# Mutating an antibody Fv against a TusA family sulfurtransferase

The target is a TusA family sulfurtransferase from Thiomicrospira: MFEVDLRGLVCPMPLIRLKKVLVEQRDVAEFKLLLSDRGALKDVPAFCHQAGLDAEVSKDEETLIIWVKRRQNTIEQDKI

The starting Fv, numbered sequentially along each chain: VH: QVQLQQSRAELARPGASVKMSCKASGYNFTNDNMQWVKQRPGQALEWIGYINPYNGYTKNNQKFKDKATLTADKSSSTAYMQLSSLTSDDSAVYYCARGRGPFDYWGQGTTLTVSS VL: DIVLTQSPAILSVTPGDSVSLSCRASQSVNYDLHWYQQRSHESPRLLITYALLPNSGIPSRFSGNGSGTDFTLNINSVETEDFGMYFCQQDENLPLTFGGGTKLEIK

Structure prediction before any mutation:
């Protein structure tokens, strides 16, 4: 599990940083995103859907959390 | 750390085939795509395609569909590109590069010269 | 295919000058635009990812700006090792495409 602190960032930065972390942390299967921009509740799950990733939204007190998980067996991704 | 070591320069005749290699080290070879790029002198870089070394899936630029065949050997952490039916237009430097979006590590390139 | 048009084709400067290199896409690539440096007889080196984010180990004089169709690579106070070719690349759509390059040369 890899924690990514994206609090204080607003569109488009949370998504851009997530994309960079996904390519840098190839061996990590699960990411915990900490967010404050409510726009990310739409953007991150939409990106994950198109990229073949699972996204689950939750909340811990005042912090928005999205769990992003790679599907098992590193299945091929058509979107490069 | 991360290194992509490409095979030596090739000299070939028109109509022949060549197979060049790209050996990866310093990371888990199956955890990222391997890209192939063509660079002719004075021309833009051209994307040829990629291979996913985990499952062997490939995606080729339509322009290179019948020209380039991409394979990988997990046990040796080596990606291969075979170029067939060579012409003088295939004379170029060919790079392998790691990545799914940006290409963060590149091999040193393999020069192919096709001459009659 | 998405065409990336770089300008100027050649940029002649003196070390210490600050410069901006342009990359324009034929259709929106959002932030999926990356910049590379290629010195003479070398392979490309990744400078900027996703239009805005420097790659690890890139000197702070390099920065990127833009989104959609208009992108800029900035080099503050050019150093002698910065001369060479600069390319942009998009990964919004397949096939992946590169710009034609800007040659940064000594004046």
């Amino acid at each position: 599990m890899f924690e990514v602190d994206l609090r204080g960032l607003v569109c488009p930065m949370p998504l851009i940083r997530l994309k960079k972390v996904l390519v840098e942390q190839r061996d990590v299967a699960e990411f915990k995103l900490l967010l404050s921009d409510r726009g990310a509740l739409k953007d991150v799950p939409a990106f994950c859907h198109q990229a073949g990733l699972d996204a689950e939204v939750s909340k811990d007190e005042e912090t928005l959390i999205i769990w992003v998980k790679r599907r098992q067996n590193t299945i091929e991704q058509d979107k490069i | 750390q991360v290194q992509l070591q490409q095979s030596r320069a090739e000299l070939a005749r028109p109509g022949a085939s060549v197979k060049m290699s790209c050996k990866a080290s310093g990371y888990n070879f199956t955890n990222d795509n391997m890209q192939w790029v063509k660079q002719r002198p004075g021309q833009a870089l051209e994307w040829i395609g990629y291979i996913n070394p985990y499952n062997g899936y490939t995606k080729n630029n339509q322009k290179f569909k019948d020209k380039a065949t991409l394979t990988a050997d997990k046990s040796s952490s080596t990606a291969y590109m075979q170029l067939s039916s060579l012409t003088s237009d295939d004379s170029a430097v060919y790079y392998c590069a790691r990545g799914r979006g940006p290409f963060d590590y590149w091999g040193q390139g393999t020069t192919l010269t096709v001459s009659s | 295919d998405i065409v990336l048009t770089q300008s100027p084709a050649i940029l002649s400067v003196t070390p210490g000058d600050s410069v901006s290199l342009s990359c324009r896409a034929s259709q929106s690539v959002n932030y999926d635009l990356h910049w590379y440096q290629q010195r003479s007889h070398e392979s490309p080196r990744l400078l900027i990812t996703y239009a805005l984010l420097p790659n690890s180990g890139i000197p702070s004089r390099f920065s990127g700006n833009g989104s959609g169709t208009d992108f800029t690579l900035n080099i503050n106070s050019v150093e002698t090792e910065d001369f060479g070719m600069y390319f942009c690349q998009q990964d919004e759509n397949l096939p992946l495409t590169f710009g034609g390059g800007t040659k940064l040369e000594i004046k």

All structures and binding effects here are computed predictions, not measurements.

## Step 1: heavy D32->G, Y57->W, R100->G; light Y50->D

Heavy D32 and R100 rest against target R26, heavy Y57 hydrogen-bonds to target D78, and light Y50 covers target I16, K19 and K20. Replacing them is predicted to hurt binding badly, so the starting design remains the reference, the best so far. No reliable pose emerges. The glycines and aspartate may remove too much packing surface.

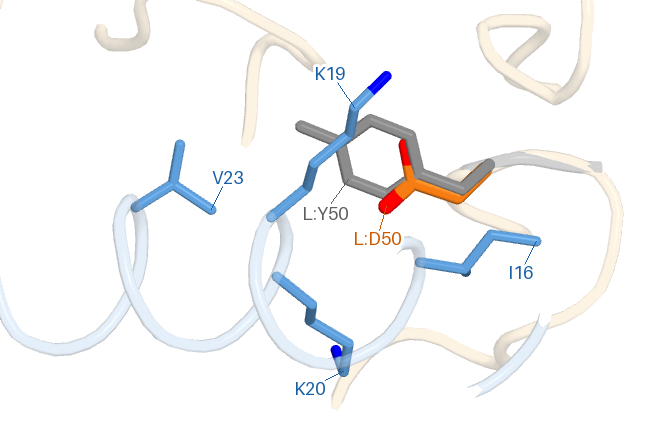
Light Y50->D, overlaid on the earlier pose, with the old side chain gray, the new one orange, and target I16, K19, K20 and V23 blue. Each close-up shows one of several predicted models, with close polar atoms joined by dashes; the discussion ignores those that don't recur across predictions.

## Step 2: heavy N33->Y; light Y31->H, T49->V

Heavy N33 has no stable contact, light Y31 lies on target P12 and I16, and light T49, a framework residue, grazes target K20. The variant is a stronger predicted binder and becomes the reference.

Heavy Y33 hydrogen-bonds to target E76, light H31 keeps the tyrosine's partners, and light V49 packs against target K20. Heavy P102 gains target V23, while light Y50 loses target I16. Longer reach at heavy 33 may help, as may valine's fit to the nonpolar stem of lysine.

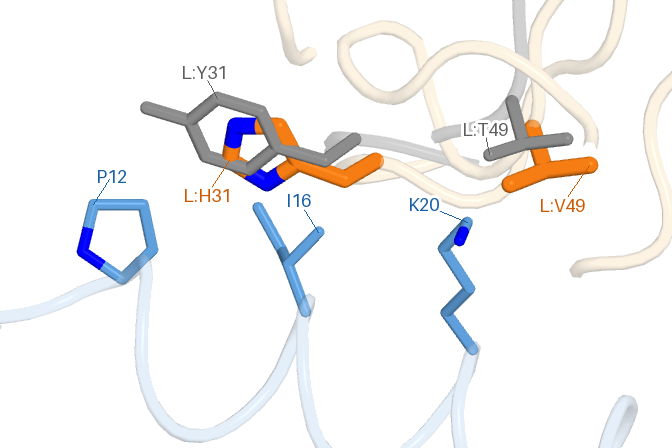
Light Y31->H and T49->V with target P12, I16 and K20.

## Step 3: heavy N31->L, Y57->V; light Y50->F, N93->G

Heavy N31 hydrogen-bonds to target D27, and heavy Y57 now leans on target E76. Light Y50 covers target K19, K20 and V23, while light N93 has no steady partner. The predicted effect on affinity is beneficial, and these mutations join the reference.

Heavy L31 packs against target R26 and D27, heavy V57 skims target D78, light F50 keeps the ring's contacts, and light G93 stays unengaged. Heavy Y33 now hydrogen-bonds to the target Q77 backbone, and heavy Y54 to target N73. The gain could come from packing or from these indirect adjustments.

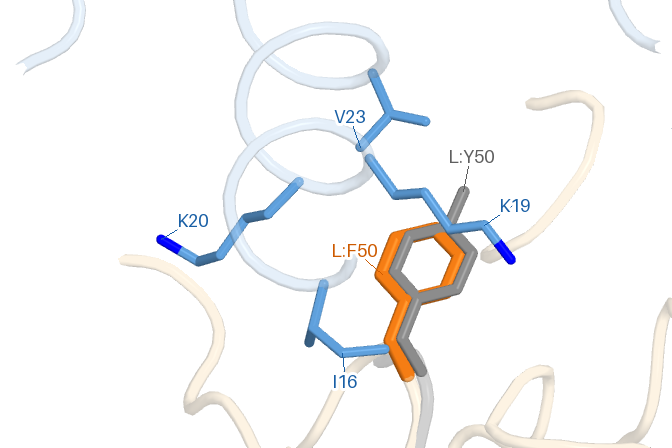
Light Y50->F with target I16, K19, K20 and V23.

## Step 4: heavy L31->N, R98->Q; light F50->Y

Heavy L31 touches target R26 and D27, and light F50 covers target K19, K20 and V23. Heavy R98, in CDR-H3, lies against target R26 despite their shared positive charge. The prediction places the variant below the reference.

Heavy N31 hydrogen-bonds to target D27, and heavy Q98 still meets target R26. However, light Y50 loses target V23 and heavy Y33 loses its backbone bond, perhaps outweighing any relief from repulsion.

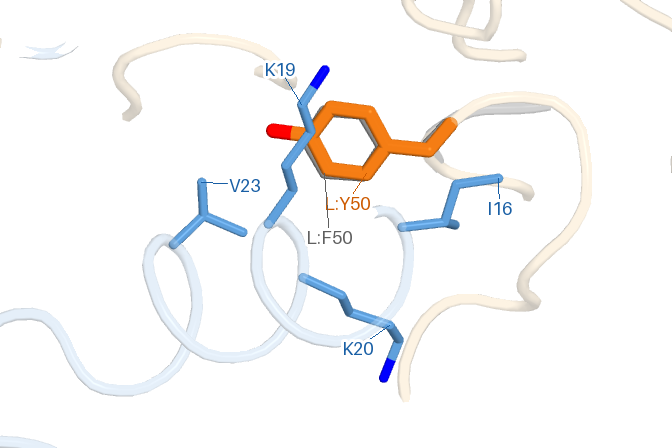
Light F50->Y with target I16, K19, K20 and V23.

## Step 5: heavy V57->Y, R98->Q; light F50->Y

Heavy V57 skims target D78, heavy R98 meets target R26, and light F50 sits on the target helix at K19, K20 and V23. The change is expected to hurt binding severely. The pose is too uncertain to show why.

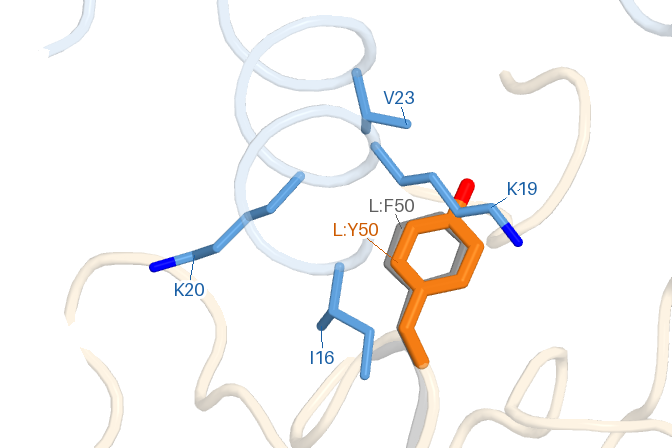
Light F50->Y beside target I16, K19, K20 and V23.

## Step 6: heavy R98->Y, G99->S; light F50->Y

Heavy R98 presses on target R26, heavy G99 only brushes it, and light F50 covers the helix. Set against the reference, this variant is a weaker predicted binder.

Heavy Y98 and S99 keep similar contacts, while light Y50 trades target K20 and V23 for I16. The added hydroxyl may shift the ring, or tyrosine may be a poor substitute at heavy 98.

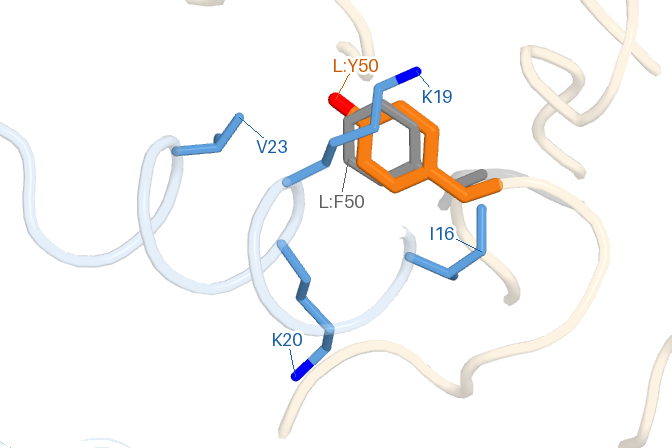
Light F50->Y near target I16, K19, K20 and V23.

## Step 7: heavy Y54->L, P102->I; light H31->I, L53->E

Heavy Y54 hydrogen-bonds to target N73, and heavy P102 touches target V23. Light H31 meets target P12 and I16, and light L53 lies across target I16, R17 and K20. The computed effect on affinity is strongly detrimental.

No dependable pose results. Glutamate might seem suited to basic neighbors, but burying its charge against target I16 could be costly, and the other mutations may contribute.

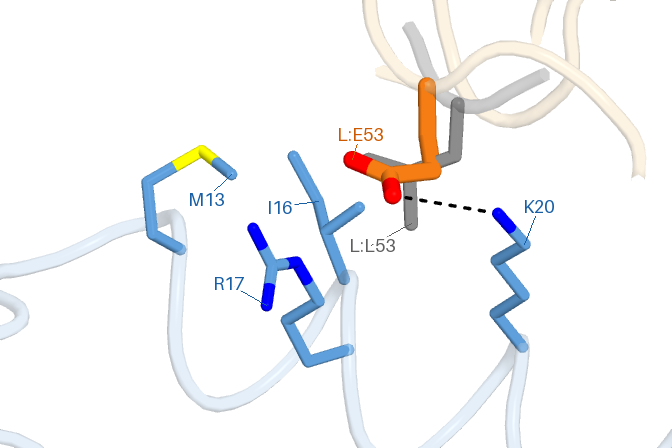
Light L53->E with target M13, I16, R17 and K20.

## Step 8: heavy R98->Q; light F50->Y

Heavy R98 again starts against target R26, and light F50 against target K19, K20 and V23. Modelling places this pair far below the reference.

Heavy Q98 retains its packing, light Y50 moves to target I16 and K19, light L52 gains target I16, and heavy Y33 loses its backbone bond. Step 4 includes the same pair plus heavy L31->N yet suffers less, which the contacts do not clearly explain.

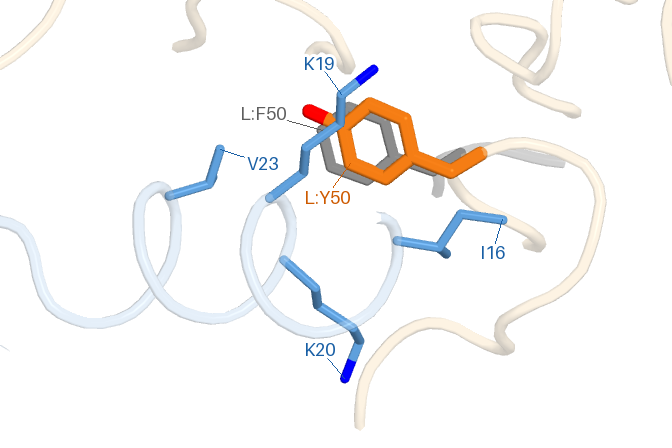
Light F50->Y alongside target I16, K19, K20 and V23.

## Step 9: heavy Y33->N, Y54->N; light F50->M, D91->N

Heavy Y33 and Y54 hydrogen-bond to target Q77 and N73 respectively, light F50 covers the helix, and light D91 touches target I80. These mutations are predicted to hurt binding greatly.

Neither heavy asparagine holds a contact, light M50 keeps only target K19, and light V49 loses target K20. Light N91 bonds to the backbone of target D78 and K79, and light E92 forms a salt bridge with target K79. These polar gains apparently cannot replace what the aromatic rings provide.

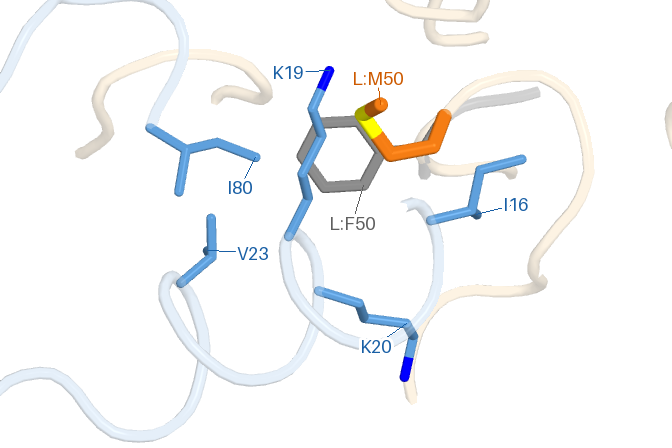
Light F50->M with target I16, K19, K20, V23 and I80.

## Step 10: heavy V57->Y, R98->Q

Heavy V57 grazes target D78, and heavy R98 rests on target R26. The variant is a much weaker predicted binder than the reference and has no trustworthy pose. Light F50 is intact here, so suspicion falls on replacing heavy R98, although that mutation is not tested alone.

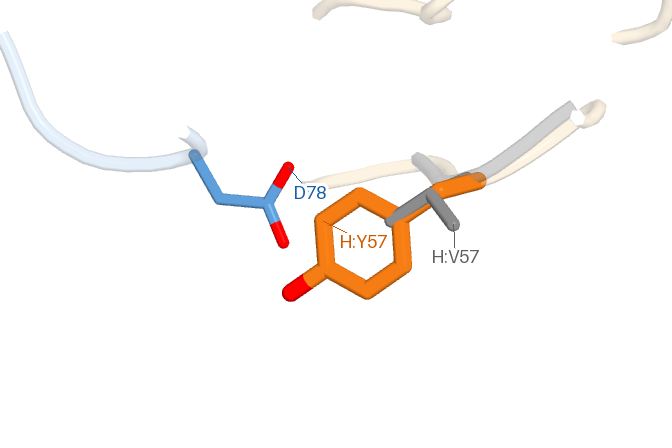
Heavy V57->Y, overlaid on the earlier pose, with target D78.

## Step 11: heavy V57->Y, P102->L; light F50->Y

Heavy V57 brushes target D78, while heavy P102 and light F50 share target V23, the ring also covering K19 and K20. Essentially no effect on affinity is expected, and the reference stays.

Heavy Y57 skims target D78 and K79, heavy L102 keeps target V23, and light Y50 holds only target K19. Heavy Y33 and Y54 lose their hydrogen bonds. Leucine may compensate, or the tyrosines shared with step 5 may be tolerable while heavy R98 remains.

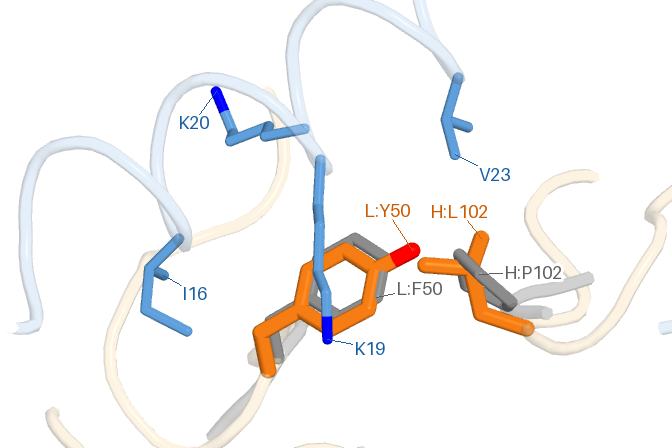
Light F50->Y and heavy P102->L with target I16, K19, K20 and V23.

## Step 12: heavy N55->P; light V49->E, F50->M

Heavy N55 has no lasting contact, while light V49 and F50 both lie against target K20. The calculation puts the variant far below the reference, with no reliable pose. Glutamate and methionine may disrupt packing on the helix, and proline may distort CDR-H2.

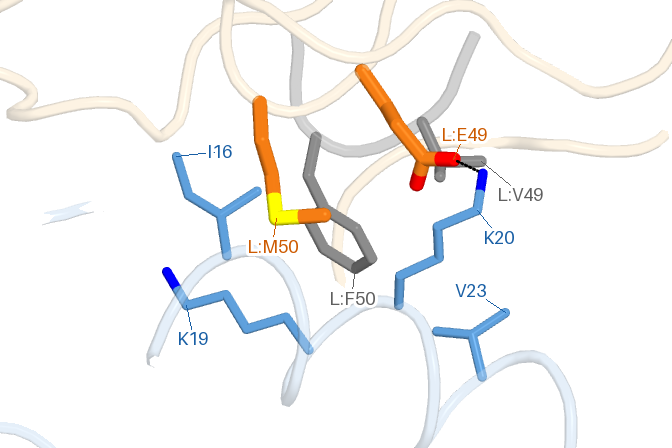
Light F50->M and V49->E with target I16, K19, K20 and V23.

## Step 13: heavy Y33->F, P102->A; light F50->L

Heavy Y33 bonds to the target Q77 backbone, and heavy P102 and light F50 both touch target V23. The change is computed to hurt binding sharply. No pose is clear enough to inspect, but phenylalanine lacks tyrosine's hydroxyl, and the smaller side chains may leave target V23 poorly covered.

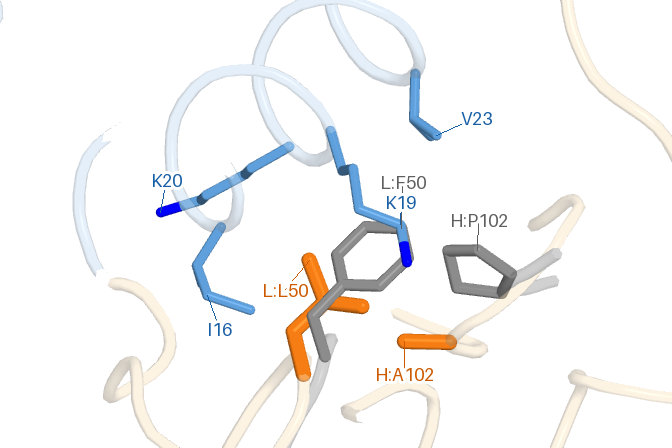
Light F50->L and heavy P102->A with target I16, K19, K20 and V23.

## Step 14: heavy Y33->W, Y50->K

Heavy Y33 bonds to the target Q77 backbone, and heavy Y50, in CDR-H2, grazes target D78. This variant is a stronger predicted binder and becomes the reference.

Heavy W33 packs against target I75, while heavy K50 has no steady partner. Heavy R100 gains a hydrogen bond to the target I80 backbone but nears the like-charged target R70, and heavy Y54 loses its bond to target N73. A broad indole against isoleucine plausibly helps, though the two mutations cannot be separated.

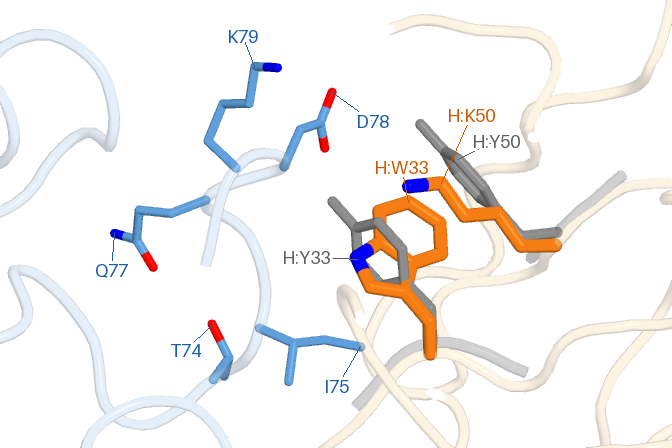
Heavy Y33->W and Y50->K with target T74, I75, Q77, D78 and K79.

## Step 15: heavy T30->V, K50->R, N52->I; light N55->H

Heavy T30 brushes target I75, heavy N52 packs against it, heavy K50 is unengaged, and light N55 skims target E24. The expected effect on affinity is detrimental, so the reference stands.

Heavy V30 and I52 keep similar contacts, light H55 grazes target K20, and heavy R50 forms a salt bridge with target D78. However, heavy W33 leaves target I75 for D78, and heavy L31 loses target R26 and D27. The lost packing probably outweighs the bridge.

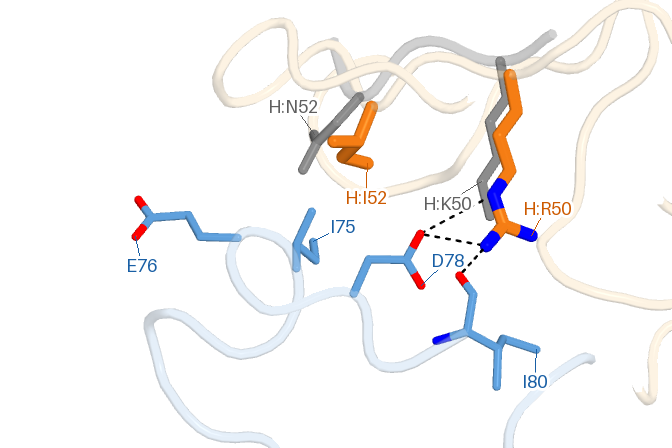
Heavy N52->I and K50->R with target I75, E76, D78 and I80.

## What this target wants from a binder

The best design comes from step 14 and is predicted to bind far better than the start. It carries heavy N31->L, N33->W, Y50->K and Y57->V, with light Y31->H, T49->V, Y50->F and N93->G.

Its sequence: VH: QVQLQQSRAELARPGASVKMSCKASGYNFTLDWMQWVKQRPGQALEWIGKINPYNGVTKNNQKFKDKATLTADKSSSTAYMQLSSLTSDDSAVYYCARGRGPFDYWGQGTTLTVSS VL: DIVLTQSPAILSVTPGDSVSLSCRASQSVNHDLHWYQQRSHESPRLLIVFALLPNSGIPSRFSGNGSGTDFTLNINSVETEDFGMYFCQQDEGLPLTFGGGTKLEIK

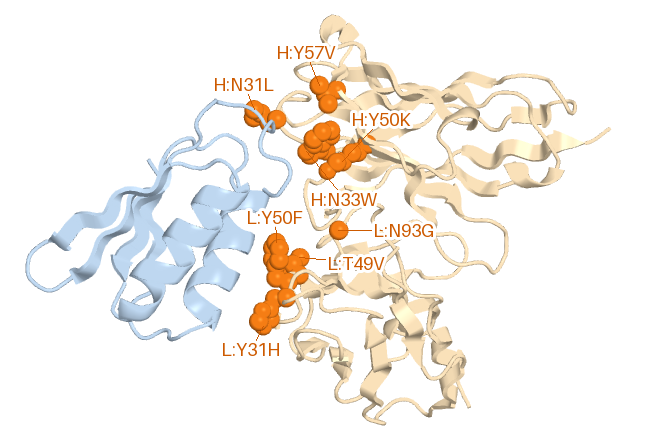
The final complex, with the target pale blue, the binder pale orange, and side chains that differ from the start as orange spheres.

On the target helix from P12 to V23, the predictions favor largely nonpolar packing despite its basic residues: light V49, F50, L52 and L53, flanked by light H31 and heavy P102. Light D32 adds a salt bridge to target K19.

Around target R26, they favor acidic partners at heavy D32 and D104, with packing from heavy L31 and R98. Every variant replacing heavy R98 fares worse, despite its apparent charge clash. Near the target's C-terminus, they favor a large aromatic at heavy 33, which joins heavy N52 and R100 on target I75, while heavy R100 also bonds to the target I80 backbone.

They disfavor acids at light 49, 50 or 53, losing the ring at light 50, and trading established packing for a salt bridge. Because the mutations all come in groups, each preference for a single position remains an inference.